The target is carbon monoxide dehydrogenase from Deinococcus, possibly just one domain of it.

Target sequence: MTRLHLQGQETLPGAPALLTALLSDPEALARCVPGVRRTEELGPQQAKLWVNVVWQGREAVIPLELQVTGHDPPALRLSGQGLGHRATLGFSVRLGNSDGPHTHCEWKAEGQVTGPATLLSRRAIQAGAEQLIRRTIRNLRSELEQRAGLLA

Starting minibinder, 85 residues: SYEEKIDRVTELVEEGVNSPEKLRELIDLAEQARRSGDGDFLAYVLMQMQQPGIEEFLAKQSPELLEKYRKLRGAFEEFIRRKAQ

Structure prediction before any mutation:
């Protein structure tokens, strides 16, 4: 088992209310996950998503669950298992002051992974998780730009 | 440094692995890691390159790149098997 602790800061387009709305919409968040092929809303705070992953030349579509776990501050949890692994990653986001069309955000992520990948160093696993988070934020930024443009 | 290497790989794959130049640099980084025995970094590079259709894309660009990729993937698999013992 490898425990993960990550944090960062981002400046995202949109007012705090827009960010809160998106961060409280589990299916919209699920669509931002890299490699997602399909999503399904399971409830107002829960979505299922199917993600295409590759491990050591093996390709699989793995079901994951995304759950909104808090609203003030916004918080969510992503979990699943596949290819001999089990992972859980919880996120929380602090929304700072808006300055014009943008909002400053501080995020924290905590989680754990079990399975063959834990034979790698914590540094390598955390680097991989951070890359996944950066790709997700990029997709989220694009979604926020779209929604903010529709309001203008 | 190790952080600089991670950052470079992150930059190369940020928009997906979609150019021969990016693929060649990734393969070179993985080969350097294999030669130096840095199994963790080798694994990181290969995990970032492993996408659906990657072998078809590599074959289209250069048979030599596909061969190198397959050899590096074999080295990654061996690294994991050795650590599991």
């Amino acid at each position: 088992m490898t425990r993960l602790h990550l944090q960062g800061q981002e400046t995202l387009p949109g007012a705090p209310a827009l960010l809160t709305a998106l961060l409280s919409d589990p299916e919209a968040l699920a669509r931002c996950v890299p490699g997602v092929r399909r999503t399904e809303e399971l409830g107002p705070q829960q979505a299922k998503l199917w993600v295409n992953v590759v491990w050591q030349g093996r390709e699989a579509v793995i079901p994951l669950e995304l759950q909104v776990t808090g609203h003030d501050p916004p918080a969510l949890r992503l979990s699943g298992q596949g290819l001999g692994h089990r992972a859980t990653l919880g996120f929380s986001v602090r929304l700072g002051n808006s300055d014009g069309p943008h909002t400053h955000c501080e995020w924290k992520a905590e989680g754990q992974v079990t399975g063959p990948a834990t034979l790698l160093s914590r540094r390598a696993i955390q680097a991989g998780a951070e890359q996944l988070i950066r790709r997700t934020i990029r997709n989220l930024r694009s979604e926020l730009e779209q929604r903010a443009g529709l309001l203008a | 440094s190790y952080e600089e290497k991670i950052d470079r790989v992150t930059e190369l794959v940020e928009e997906g692995v979609n150019s021969p130049e990016k693929l060649r640099e990734l393969i070179d980084l993985a080969e350097q890691a294999r030669r130096s025995g840095d199994g963790d970094f080798l694994a990181y590079v290969l995990m970032q390159m492993q996408q659906p259709g990657i072998e078809e894309f590599l074959a289209k660009q250069s048979p030599e790149l596909l061969e190198k990729y397959r050899k590096l993937r074999g080295a990654f698999e061996e690294f994991i098997r050795r650590k599991a013992q």

Each change is judged by how a model rates the predicted interface, so all structures and outcomes here are computed, not measured.

The first mutant, E77M+F79W+A84M, is a poorer predicted binder than the start. In the binder's fifth helix, E77 rests against target Q56, while F79 and A84 only graze target L120 and L119. The larger hydrophobic side chains might crowd this patch, but the model cannot place the mutant reliably, so that remains a guess.

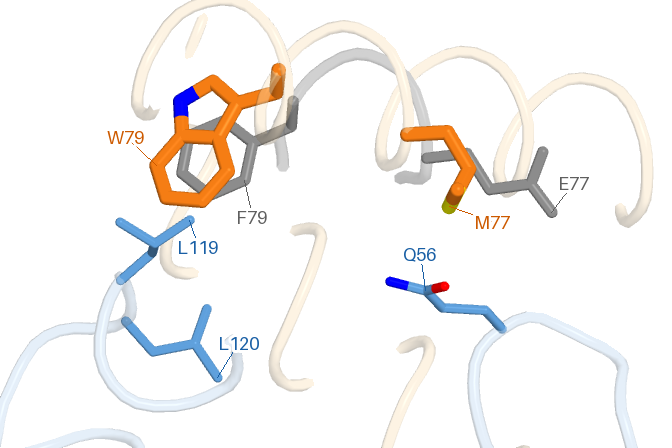
F79W and E77M near target Q56, L119 and L120, with old side chains gray, new ones orange and target residues blue. In every panel, a dashed line is a polar contact in that particular model; the text counts only contacts that most of the models share.

Q50N+A84K is strongly disfavored by the calculation. Q50, in a binder loop, lies against target V54 and hydrogen-bonds to the backbone of Q56 and G57. Asparagine is one carbon shorter and may not reach, while lysine puts a charge near the target's greasy L119. With no dependable pose, either could be responsible.

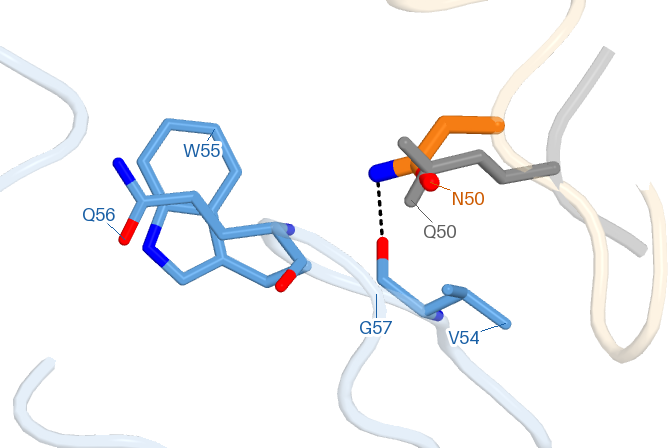
Q50N beside target V54, W55, Q56 and G57.

D40S+E77D+I80Y is much less likely to bind, by the model. D40, in the binder's third helix, hydrogen-bonds to both the backbone and side chain of target S121, E77 meets Q56, and I80 sits against L120. The mutant disturbs all three sites at once, and its placement is uncertain.

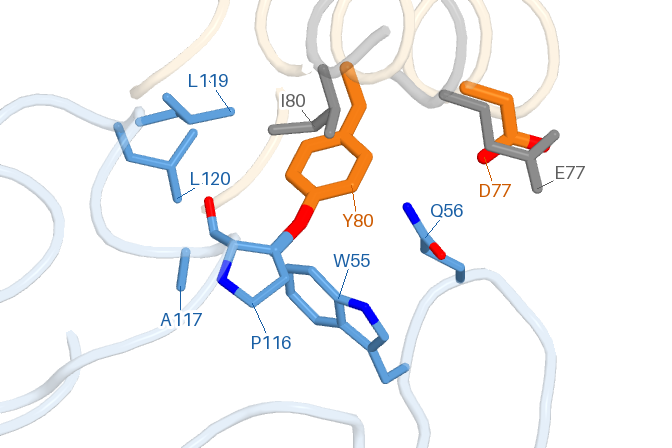
I80Y and E77D with target W55, Q56, L119 and L120 among their neighbors.

With I80T alone, predicted affinity is lower. Threonine branches like isoleucine but is smaller and polar. Although no reliable complex emerges, a reasonable inference is that target L120 prefers a fully hydrophobic partner here.

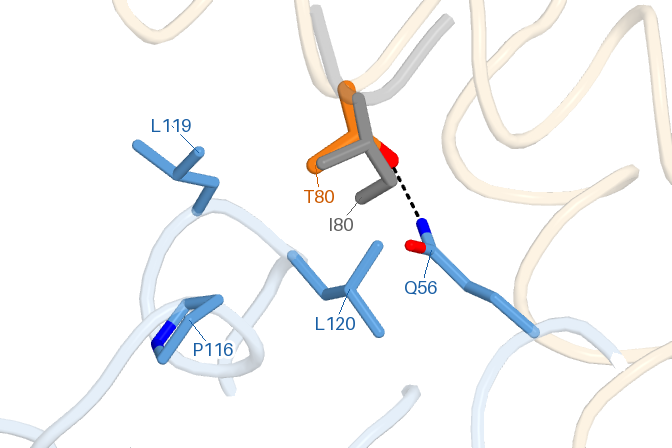
I80T near target Q56, P116, L119 and L120.

D40L+M47W+P52N is far inferior by the score, and its pose is unresolved. Leucine cannot make D40's side-chain hydrogen bonds with target S121. Tryptophan adds rigid bulk where the flexible M47 fits against target W55 and L120, and asparagine replaces a loop proline that touches target V54 and E59. Any of these could account for the drop.

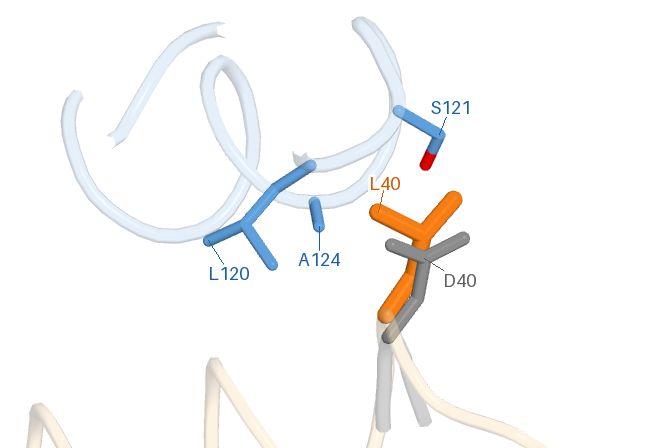
D40L, laid onto the earlier design's pose, by target L120, S121 and A124.

The calculation also strongly disfavors E15D+E77L+A84W. Binder E15 and A84 only brush target R138 and L119, while E77 has a firmer contact with Q56. Leucine removes a polar neighbor of that glutamine and tryptophan demands much more room, but no trustworthy pose shows which matters.

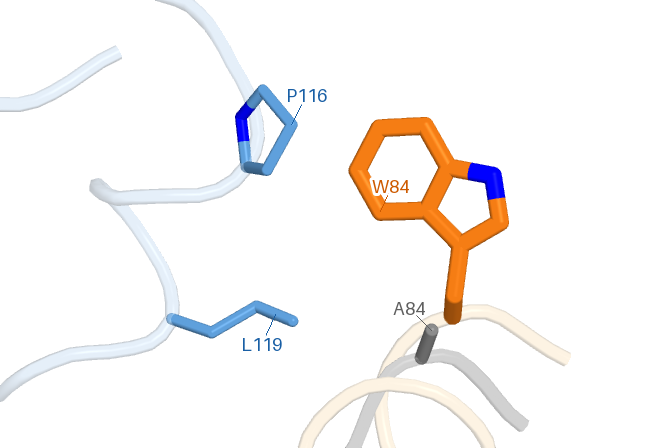
A84W near target P116 and L119.

E14S makes a much poorer predicted binder. E14, in the binder's first helix, forms a salt bridge with target R138, which the short, neutral serine cannot do. The model no longer settles on a pose, suggesting that this charge pair helps anchor the starting design.

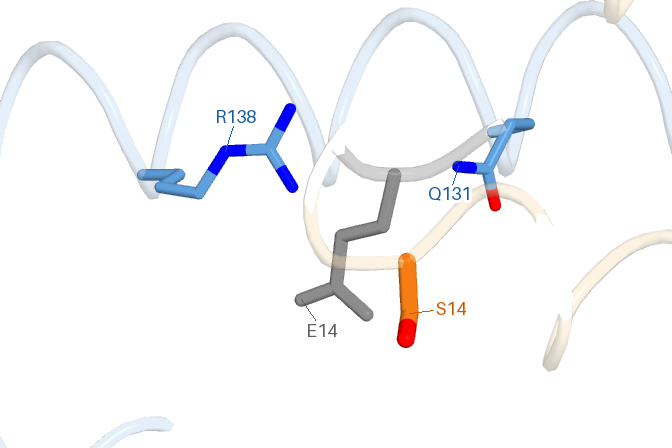
E14S with target Q131 and R138.

With Q50E, predicted affinity is far higher, and this mutant becomes the running best. Glutamate keeps glutamine's length, its contact with target V54 and its hydrogen bonds to the backbone of Q56 and G57. It also nestles against Q56, and the backbone of binder G53 gains a hydrogen bond to target E59. A carboxylate is a strong acceptor for backbone NH groups, which may explain why it suits this target loop.

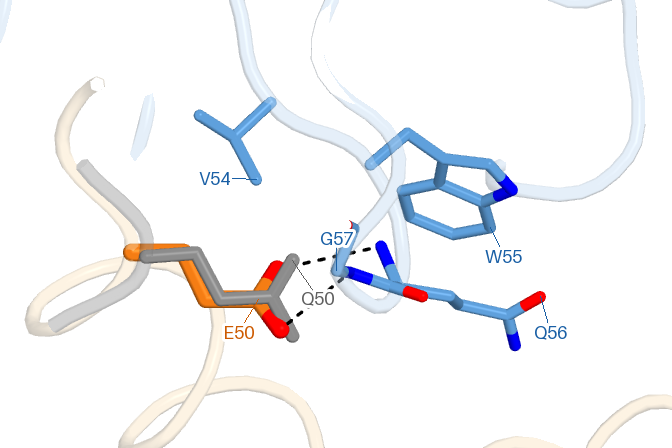
Q50E against target V54, W55, Q56 and G57.

Y44F is about level with the running best by the score and is not kept. Either ring, on the binder's third helix, covers target A127 and G128, so the hydroxyl seems dispensable. Binder V13 loses its contact with target Q131, and E14 a backbone hydrogen bond to R138, at no evident cost.

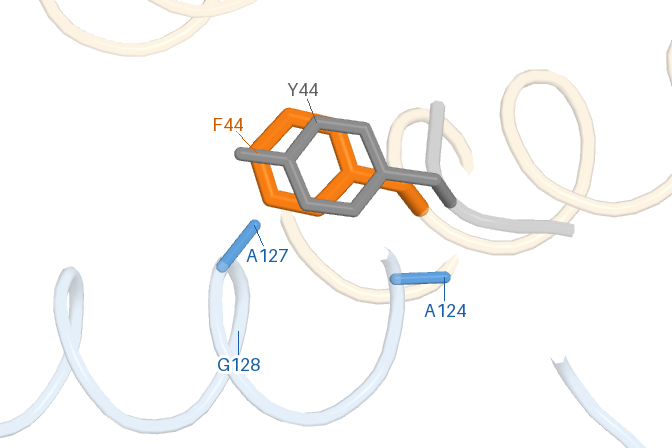
Y44F over target A124, A127 and G128.

D28E is a poorer predicted binder than the running best. Position 28 lies in the binder's second helix, and neither acid makes a lasting contact with the target, so the contacts do not explain this result.

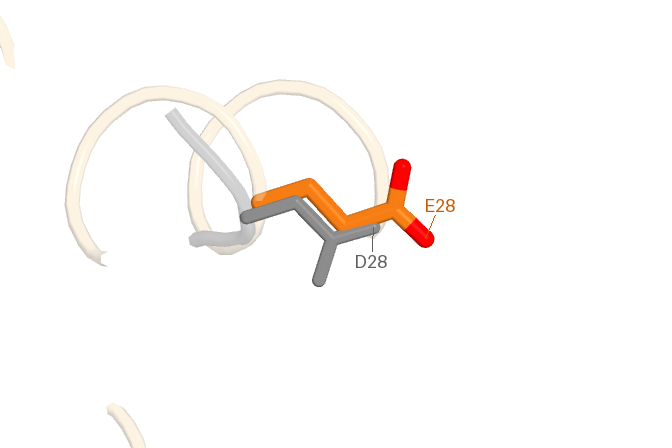
D28E, with no target residue close enough to draw.

Y2F+T10N+V13L is favored by the calculation and takes over as the running best. All three lie in the binder's first helix. F2 keeps tyrosine's contact with target R123 and adds A124, a small nonpolar surface suited to a plain ring. T10 had only skimmed target Q131 and R134, whereas N10 presses against Q131 and hydrogen-bonds to it. L13 loses valine's contact with Q131, and E14's backbone bond to R138 goes too. The gain belongs to the three mutations together.

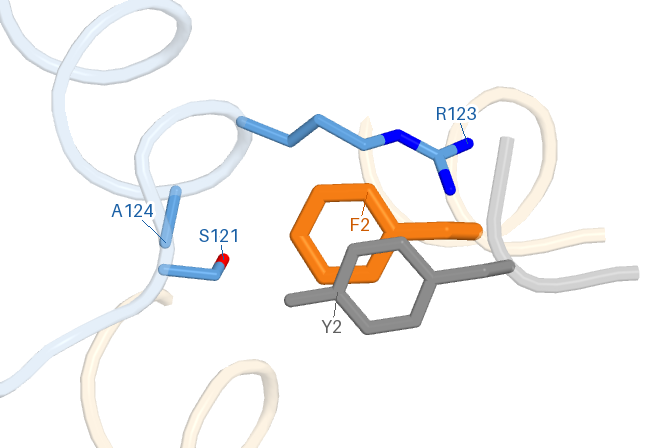
Y2F beside target S121, R123 and A124.

Y44V+E77N leaves predicted affinity essentially unchanged and is set aside. Valine keeps the contact with target A127 and adds A124, while asparagine stays against target Q56 and gains a hydrogen bond to it. Elsewhere, binder D40 picks up a bond to target S121, but M47 slips away from W55 and L120. These and other shifts may simply cancel out.

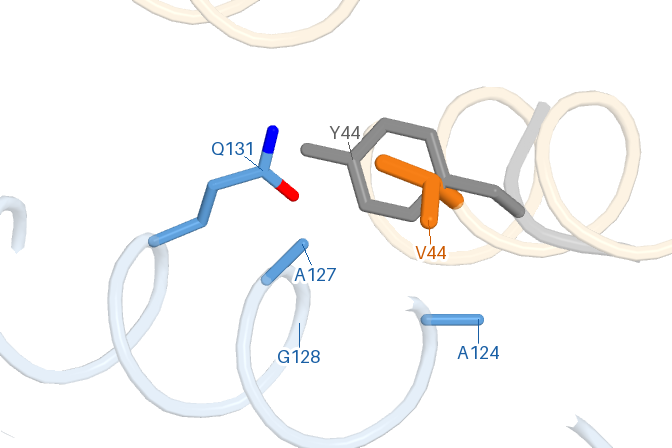
Y44V near target A124, A127, G128 and Q131.

By the model, D40E+E50M+I54K is far less likely to bind than the running best. The longer E40 still hydrogen-bonds to target S121, but no longer to its backbone. M50 leans on target W55 and gives up glutamate's bonds to the backbone of Q56 and G57. Binder position 54 stays clear of the target either way. The lost backbone bonds are plausible causes, though neither site is tested alone.

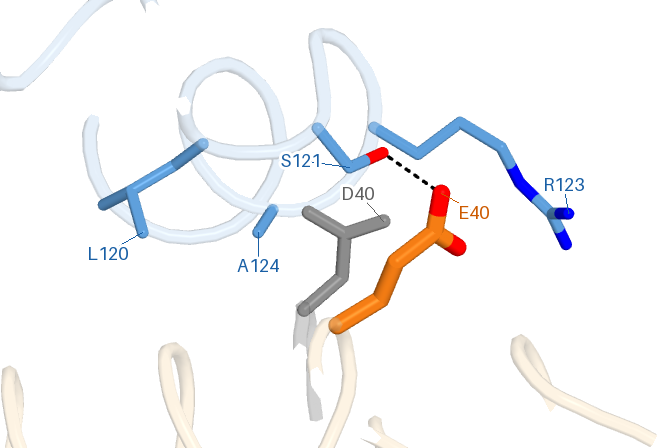
D40E with target L120, S121, R123 and A124.

F2Y+E3Q is far inferior by the score. Restoring tyrosine keeps the contact with target R123 but drops A124, and neutralizing binder E3 removes its salt bridge to R123. That arginine appears to want a ring alongside it and an acid to pair with, although the two effects cannot be separated.

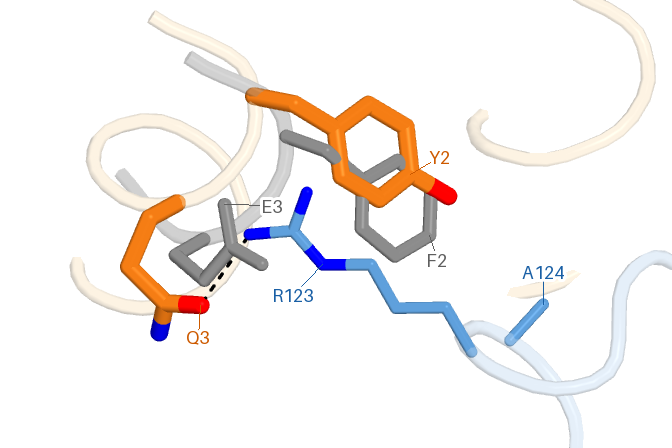
F2Y and E3Q beside target R123 and A124.

Predicted affinity is much lower for E50D+F76L+I80V, which shrinks three side chains. D50 retains the charge and the contact with target V54, yet loses the backbone bonds to Q56 and G57, hinting that reach matters as well as charge. L76 loses phenylalanine's hold on target W55 and Q56, and V80 keeps L119 but lets go of L120.

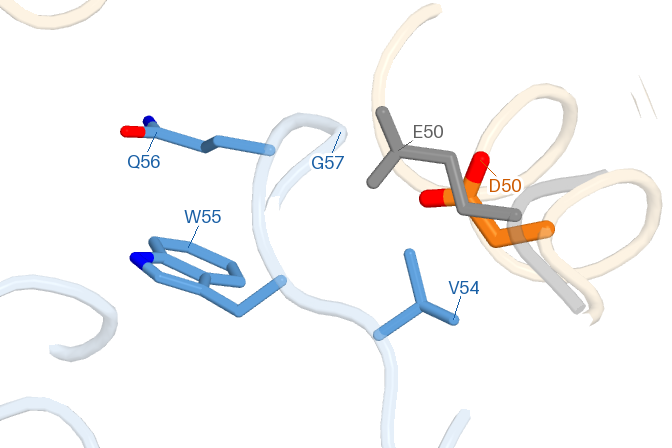
E50D near target V54, W55, Q56 and G57.

E14D+R73V is a better predicted binder and becomes the running best. By this stage binder E14 only grazes target R138, and the shorter aspartate restores the salt bridge. In the fifth helix, V73 keeps arginine's contact with target Q56 but not G57. Binder E3, L13 and Y44 also settle against target R123, Q131 and G128, respectively. The renewed charge pair fits the earlier result with serine, but R73V may share the credit.

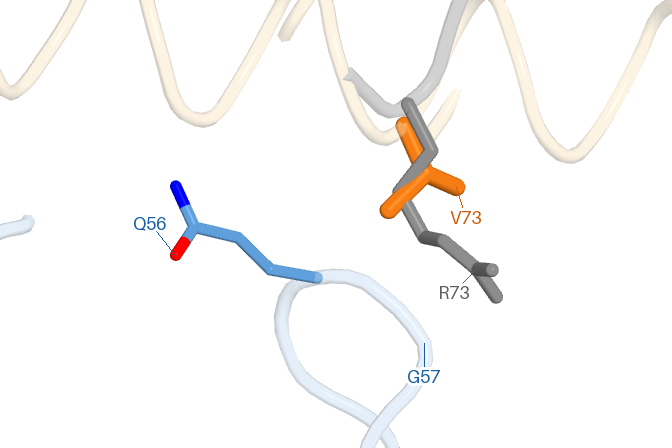
R73V beside target Q56 and G57.

P52Q is strongly disfavored by the calculation. The binder's proline rests on target N52 and V54, while glutamine leaves that strand and only brushes R135. Despite some new contacts, binder D40 loses its bond to the backbone of target S121, and L13 parts from Q131. Proline probably both supplies a compact nonpolar surface and holds the loop carrying E50 in shape.

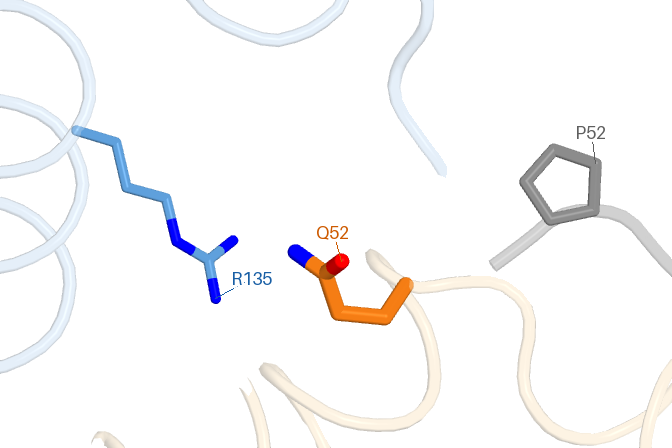
P52Q near target R135, with the old binder laid onto the new pose.

The best design overall carries Y2F+T10N+V13L+E14D+Q50E+R73V. It is a far better predicted binder than the start, and the model is confident in its interface.

Final sequence: SFEEKIDRVNELLDEGVNSPEKLRELIDLAEQARRSGDGDFLAYVLMQMEQPGIEEFLAKQSPELLEKYRKLVGAFEEFIRRKAQ

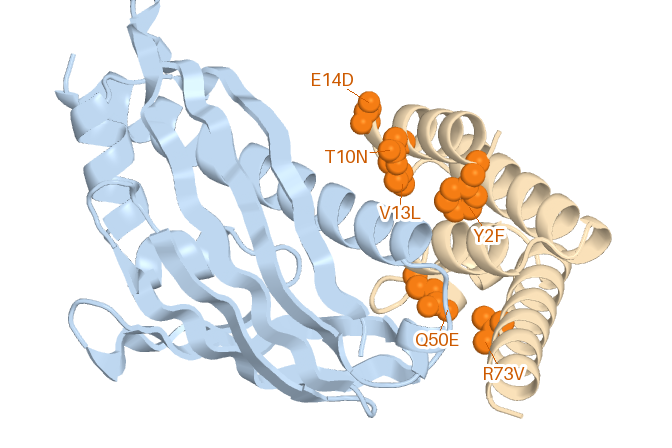
The whole final complex, with the target pale blue, the binder pale orange and side chains that differ from the start as orange spheres.

The predictions favor, most clearly, glutamate at binder position 50, long enough to hydrogen-bond to the target backbone at Q56 and G57, with proline at 52 against the target's N52 and V54. They also favor acids at 3 and 14 facing target R123 and R138, and aspartate at 40 for the backbone of S121. Binder Q48 adds hydrogen bonds to target R135, though it was never varied.

The nonpolar contacts come from binder F2 at target R123 and A124, and from M47, F76 and I80 across the target's W55, L119 and L120. Position 44, over target A127, is more forgiving, tolerating phenylalanine or, alongside E77N, valine.

The single mutations argue against serine at 14, threonine at 80 and glutamine at 52, and, for unclear reasons, glutamate at 28. Combined mutants give more tentative warnings against shortening residue 50 or making it nonpolar, neutralizing E3, replacing D40, shrinking F76, and adding bulk beside target L119 and L120.